The target was a phage gp6-like head-tail connector protein, possibly a single domain of it.

Target sequence: MDIIALALPLVKARLNRLAGDTTLDGYLESRLRGVQQEMERTGIVLNAESPDDLMLLVDLTVWEYGNRDKAAGVPDWLRLRRRERWLHREEGTP

Starting nanobody, numbered sequentially: QVQLQESGGGLVQPGGSLRLSCAASGTIADIVLIGWYRQAPGKERELVASILNSGKASYAESVEGRFTISRDNVKNTLYLQMNSLKPEDTAMYYCRDFVGNSWGQGTQVTVSS

Predicted complex (target, then binder):
């Protein structure tokens, strides 16, 4: 199962959007893929069967969406979650 | 904010079964991702199972094939059916709404001969 397809409804729930509101779906899918690809470049391959991996992708994407026009960096609680996942990046890889 | 309350824990012999329930104060159908964690003494909390509102479930490897997560939107309740219980399943079990980041107070499961 494509992790982007699983993450999209979670991003929408975080952004207070109804499931039937498809206005931003294409944009949010593109941002989800961008965040996923950036983590892959650092060696993190997310496991679609892991809800913790799923929520990391979601939370990073939601943060990016709300802060894309600002000079703010990723907050510490989220940066630390990504770092912890990076430290275990060999788990769940093929 | 959704309030969650677990029940159904207890003492059971190895090989036995229990069904845990998690009652939600809000509408469980609106909770996109909900699941169960457990914490044994001296160990970190670990994910046991989760289920999307689509019905897609995921399980920790240690419980796959023995535990079944389900939701009942009419009764507004999340369930965890635990079969073939082992002493290693002994823990406090917690229900979690992943998007709302809400936790229940937990229900104790003890598997002992």
């Amino acid at each position: 199962m494509d992790i982007i397809a699983l993450a999209l409804p979670l991003v929408k729930a975080r952004l207070n959007r109804l499931a039937g509101d498809t206005t931003l779906d294409g944009y949010l899918e593109s941002r989800l893929r961008g965040v996923q690809q950036e983590m892959e470049r650092t060696g993190i391959v997310l496991n679609a069967e892991s809800p913790d991996d799923l929520m990391l992708l979601v939370d990073l994407t939601v943060w990016e969406y709300g802060n894309r026009d600002k000079a703010a960096g990723v907050p510490d609680w989220l940066r630390l979650r990504r770092r912890e996942r990076w430290l275990h990046r060999e788990e769940g890889t093929p | 904010q959704v309030q969650l309350q677990e029940s159904g824990g207890g003492l059971v012999q190895p090989g036995g079964s229990l069904r845990l329930s998690c009652a939600a104060s809000g509408t469980i159908a609106d909770i996109v991702l909900i699941g169960w964690y457990r914490q044994a003494p001296g160990k970190e909390r670990e994910l046991v199972a989760s289920i999307l509102n689509s019905g897609k479930a995921s399980y920790a490897e240690s419980v796959e094939g023995r535990f079944t997560i389900s939701r009942d939107n009419v009764k507004n309740t999340l369930y965890l059916q635990m079969n073939s219980l082992k002493p290693e399943d002994t823990a406090m079990y917690y229900c979690r709404d992943f998007v709302g980041n809400s936790w229940g107070q937990g229900t104790q499961v003890t598997v002992s001969s």

All structures and outcomes here came from prediction, and none was confirmed by experiment.

Trial 1 applied L52P+F98I to the starting nanobody and was predicted to be damaging. Binder L52 in CDR2 had only grazed target L6, while F98 in CDR3 had rested against target P51 and M55. The variant could not be placed reliably on the target. Proline may have strained the CDR2 backbone, but its effect could not be separated from that of the isoleucine.

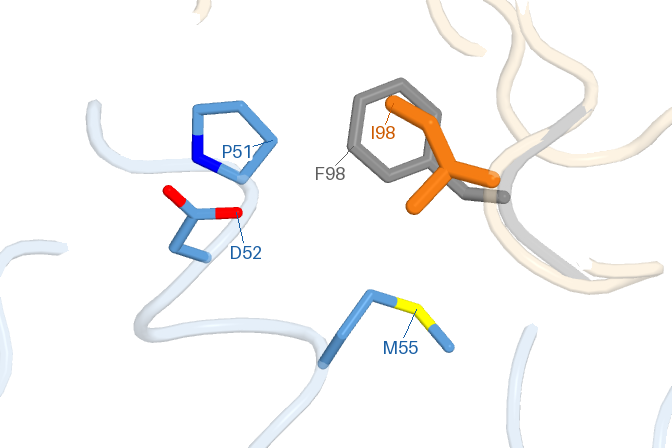
F98I overlaid on the earlier pose near target P51, D52 and M55, with the old side chain gray, the new one orange and target residues blue. Throughout, dashed lines are the polar contacts of just the one model drawn; the discussion ignores those that don't recur across predictions.

Trial 2, L52Q+S58G, was predicted to bind worse than the start. It put a polar amide beside the nonpolar target L6 and removed the hydroxyl of binder S58 in CDR2, which had been hydrogen bonded to the backbone of target E49. No dependable binding mode emerged to show which change mattered.

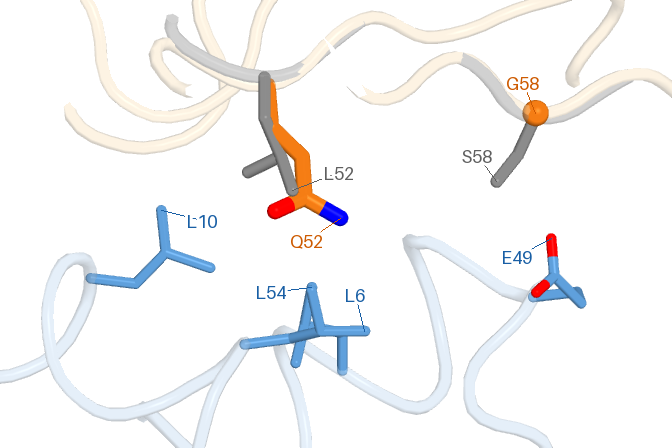
L52Q+S58G overlaid on the earlier pose, with target L6, L10, E49 and L54.

With L52Y+F98L in trial 3, computed binding went down. Tyrosine offered a larger surface toward target L6, though with a polar tip, and leucine kept a hydrophobic side chain where the ring had met target P51 and M55. The modelled complex was too uncertain to explain the loss.

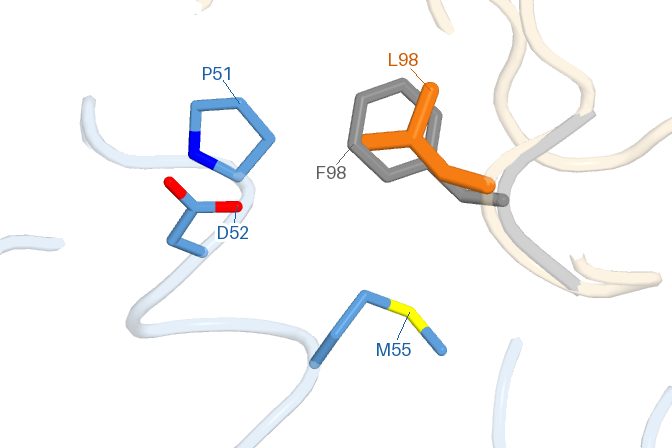
F98L overlaid on the earlier pose, with target P51, D52 and M55.

Trial 4 introduced L33F+R96Y, and predicted binding was reduced. Binder L33 in CDR1 had lain against target L10 and M55, and R96 in CDR3 had been just within reach of target D52. The variant's position was unresolved. Crowding by the new rings, or loss of a positive charge near the aspartate, could have contributed.

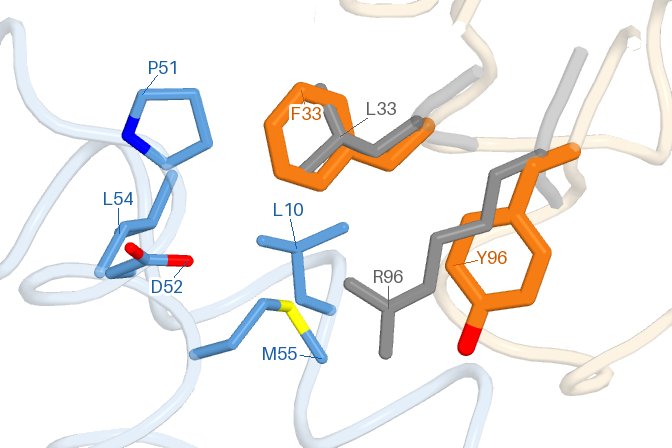
L33F+R96Y with target L10, P51, D52, L54 and M55.

Trial 5, L52F+K56R, was predicted to bind far better and became the running best. Where leucine had only brushed target L6, binder F52 sat against L6, L10 and L54. Binder R56, also in CDR2, kept the lysine's salt bridge to target E49 and traded contact with M1 for L6. Binder L33 lost touch with target M55, and S58 lost its hydrogen bond to the E49 backbone.

The phenyl ring plausibly covered a leucine patch that the smaller side chain had left exposed, although the replacements came together. Tyrosine in trial 3 had brought no such gain, perhaps because of its hydroxyl or the accompanying F98L.

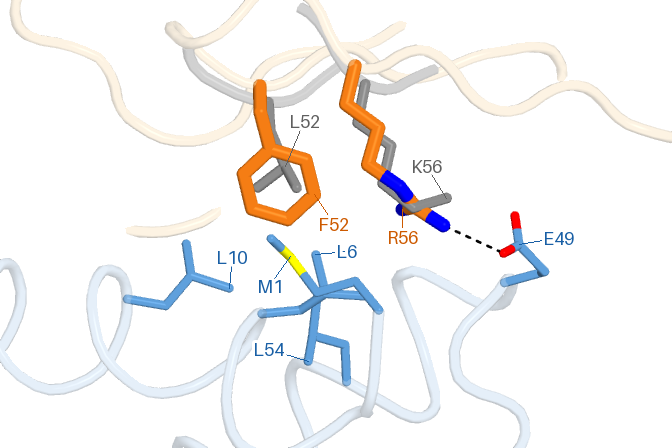
L52F+K56R with target M1, L6, L10, E49 and L54.

In trial 6, V32G+R56Q sent computed binding sharply down from the new running best. Glycine removed the CDR1 side chain that had covered target P9 and L10, and neutral glutamine could not reproduce the salt bridge from binder R56 to target E49. With no trustworthy model of the complex, the blame could not be divided.

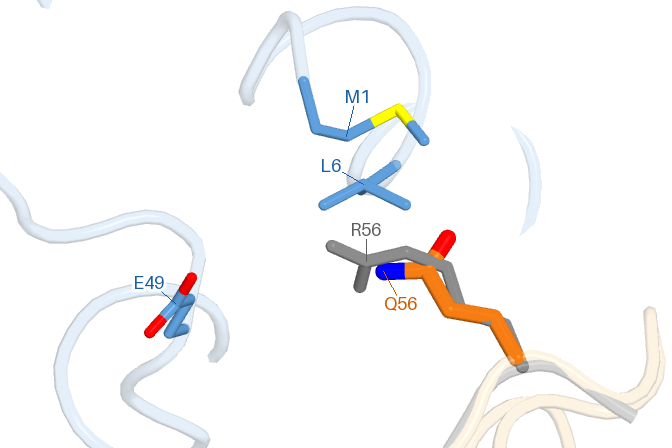
R56Q with target M1, L6 and E49.

S50N+F98S, in trial 7, was predicted to be severely damaging. Binder S50 in CDR2 had made only glancing contact with target P51, while F98 had covered P51 and M55. The variant found no settled position. A small polar serine probably made a poor partner for that nonpolar surface, and the larger asparagine may have added to the cost.

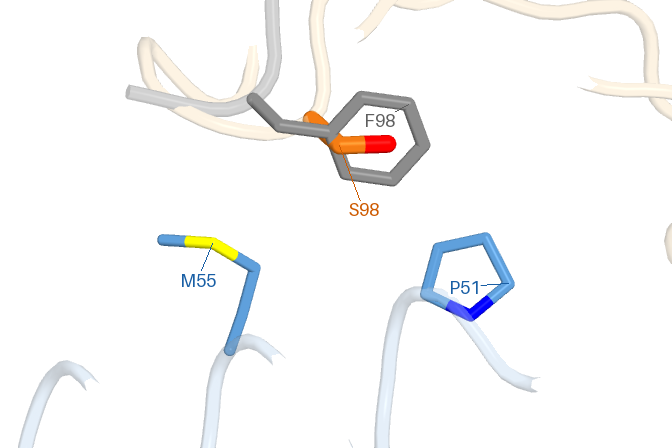
F98S with target P51 and M55.

Trial 8 tested N53D+R56K, which was predicted to bind worse. Binder position 53 in CDR2 had no persistent target contact as either residue, and K56 kept both the contact with target L6 and the salt bridge to E49. The contacts therefore did not explain the decline.

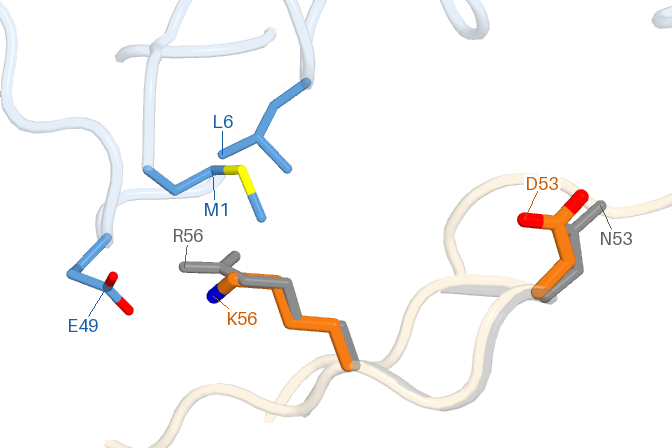
N53D+R56K with target M1, L6 and E49.

Predicted binding was improved in trial 9 by R56W+S58A, and this variant became the running best, with F52 retained. Binder W56 gave up the salt bridge and instead lay across target M1, L6 and E49. Binder S58, which had been making a hydrogen bond to target E49, gave way to an alanine that simply rested against it.

Neither polar interaction was thus essential. Exposed salt bridges and hydrogen bonds compete with water, and burying surface under a broad indole may have been worth more, though neither replacement was tried alone.

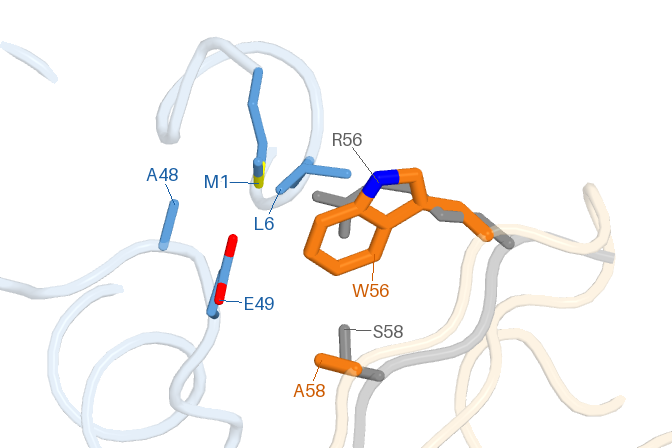
R56W+S58A with target M1, L6, A48 and E49.

Trial 10 made F52L+A58H, and predicted binding was greatly reduced. Back as leucine, binder position 52 lost target L10 and L54 and hardly reached L6. Binder H58 kept contact with target E49 and added a hydrogen bond to its backbone, while W56 lost target M1. The new bond evidently did not compensate. Together with trial 5, this suggested that the ring at 52 was an anchor, although histidine may have carried its own cost.

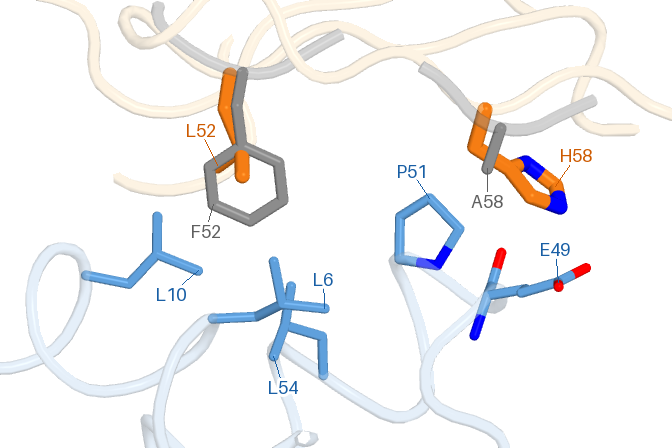
F52L+A58H with target L6, L10, E49, P51 and L54.

L33F+F98I was predicted to bind much worse than the running best in trial 11. Binder L33 had contacted target L10, and F98 had contacted P51 and M55, but no reliable arrangement was found for the variant. Both replacements had already appeared in poorer designs with other partners. Keeping these positions hydrophobic was not enough, which hinted that shape mattered too.

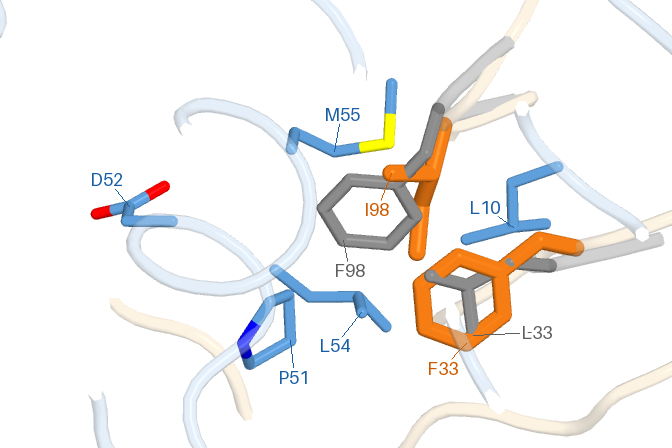
L33F+F98I with target L10, P51, D52, L54 and M55.

For trial 12, S50F+R96I, computed binding went down steeply. In the running best, binder S50 sat against target P51 and R96 formed a salt bridge with target D52. The variant's placement was uncertain. Phenylalanine may have been too bulky for the serine's space, and isoleucine offered the aspartate no complementary charge.

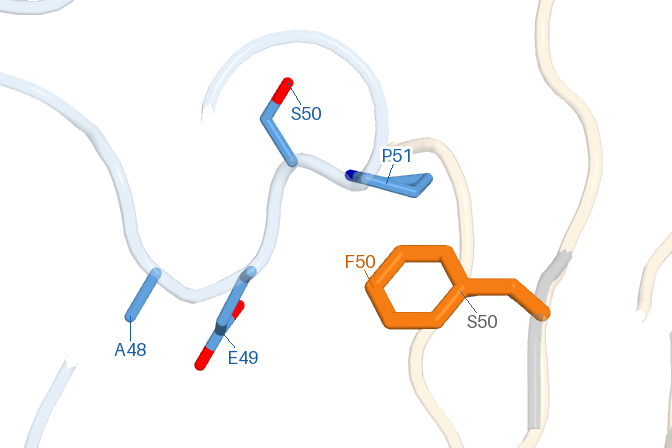
S50F overlaid on the earlier pose, with the target's A48, E49, S50 and P51.

Trial 13 combined V32I+S50G and was predicted to be highly damaging. The changes were small: an extra carbon on the binder side chain facing target P9 and L10, and removal of the one facing target P51. Even so, the model gave no credible complex, and the earlier contacts did not account for so large a drop.

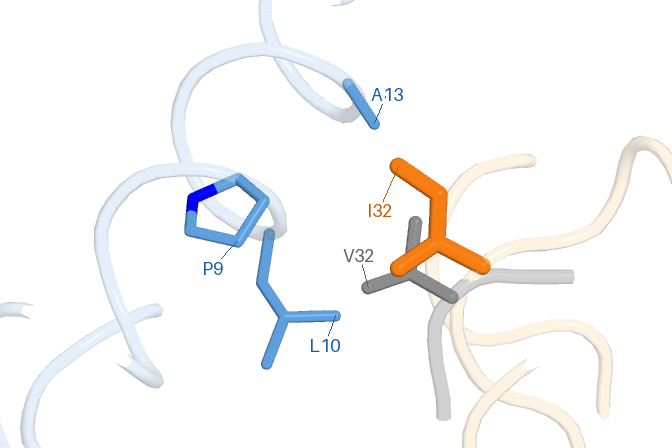
V32I with target P9, L10 and A13.

Predicted binding was also much reduced by V32P+A58E in trial 14. Proline may have distorted CDR1 where binder V32 had met target P9 and L10. Glutamate at binder position 58 would have brought a negative charge up to target E49, inviting repulsion. Both explanations remained inferences, since the variant had no well-defined binding mode.

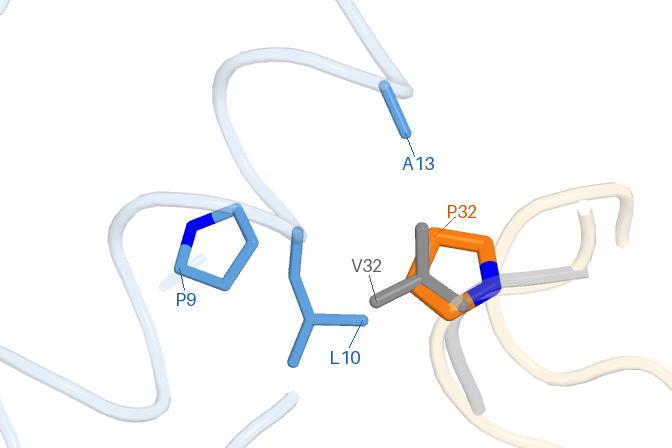
V32P overlaid on the earlier pose, with target P9, L10 and A13.

In trial 15, V32G+W56R was predicted to bind far worse. The binder lost the valine against target P9 and L10 and the indole across M1, L6 and E49, and it could no longer be positioned with any certainty. Arginine at 56 had supported a well-defined complex in trial 5, so suspicion fell more on the glycine, which had also been part of trial 6.

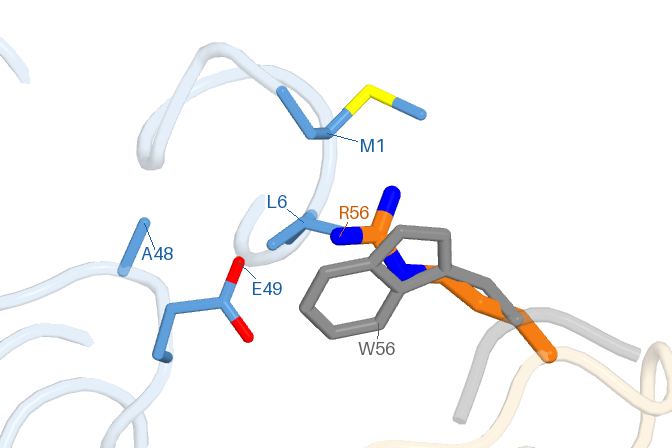
W56R with target M1, L6, A48 and E49.

Trial 16, Y59G+F98V, was predicted to be advantageous and became the running best. Binder Y59 in CDR2 had made no lasting target contact, and G59 only skimmed target E49. Binder V98 still met target P51 and M55, as the phenylalanine had. Nearby, binder L33 gained contact with P51 while S50 lost it, and framework Y37 lost its hydrogen bond to target D52.

The smaller residues may have let the nanobody settle differently around P51, but neither could be credited alone. The contacts did not explain why valine fared well when designs with isoleucine or leucine at 98 had not, and the accompanying replacements differed in each case.

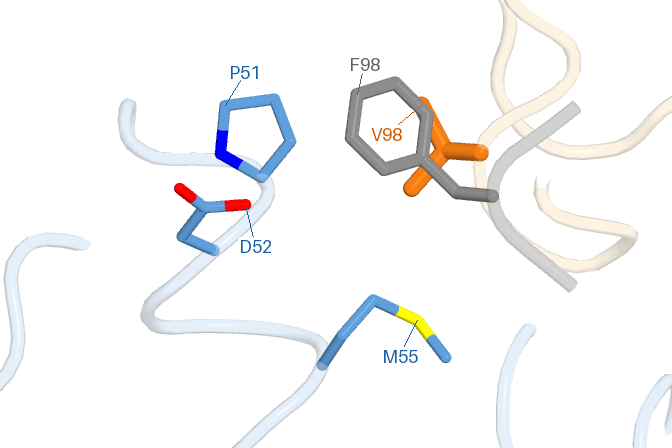
F98V with target P51, D52 and M55.

This last variant was the best overall, with a confidently modelled interface and far better predicted binding than the start. It carried L52F+K56W+S58A+Y59G+F98V.

Final sequence: QVQLQESGGGLVQPGGSLRLSCAASGTIADIVLIGWYRQAPGKERELVASIFNSGWAAGAESVEGRFTISRDNVKNTLYLQMNSLKPEDTAMYYCRDVVGNSWGQGTQVTVSS

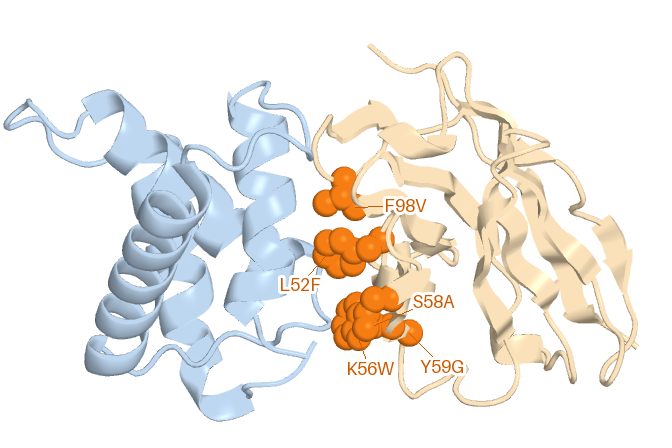
The whole final complex, with the target pale blue, the binder pale orange and side chains that differ from the start as orange spheres.

The predictions favored a binder that covered the target's nonpolar helical surface with well-fitted hydrophobic side chains. In CDR2, that meant phenylalanine at 52 against target L6, L10 and L54, tryptophan at 56 across target M1, L6 and E49, and a small alanine at 58 beside E49, with glycine accepted at 59. In CDR1, V32 covered target P9 and L10, and L33 met L10 and P51. Binder V98 lay against target P51 and M55, with framework L47 also on P51.

The favored design also kept a salt bridge from binder R96 to target D52. Binder V99 contacted target L10, A13 and R14 and hydrogen bonded to R14 through its backbone, although neither it nor L47 was ever varied.

The predictions disfavored designs that replaced binder V32, S50 or R96, enlarged L33 to phenylalanine, put leucine, proline or a polar group at 52, placed histidine or glutamate at 58, or used isoleucine, leucine or serine at 98. Because replacements always came in pairs, these were cautions about combinations rather than verdicts on single residues.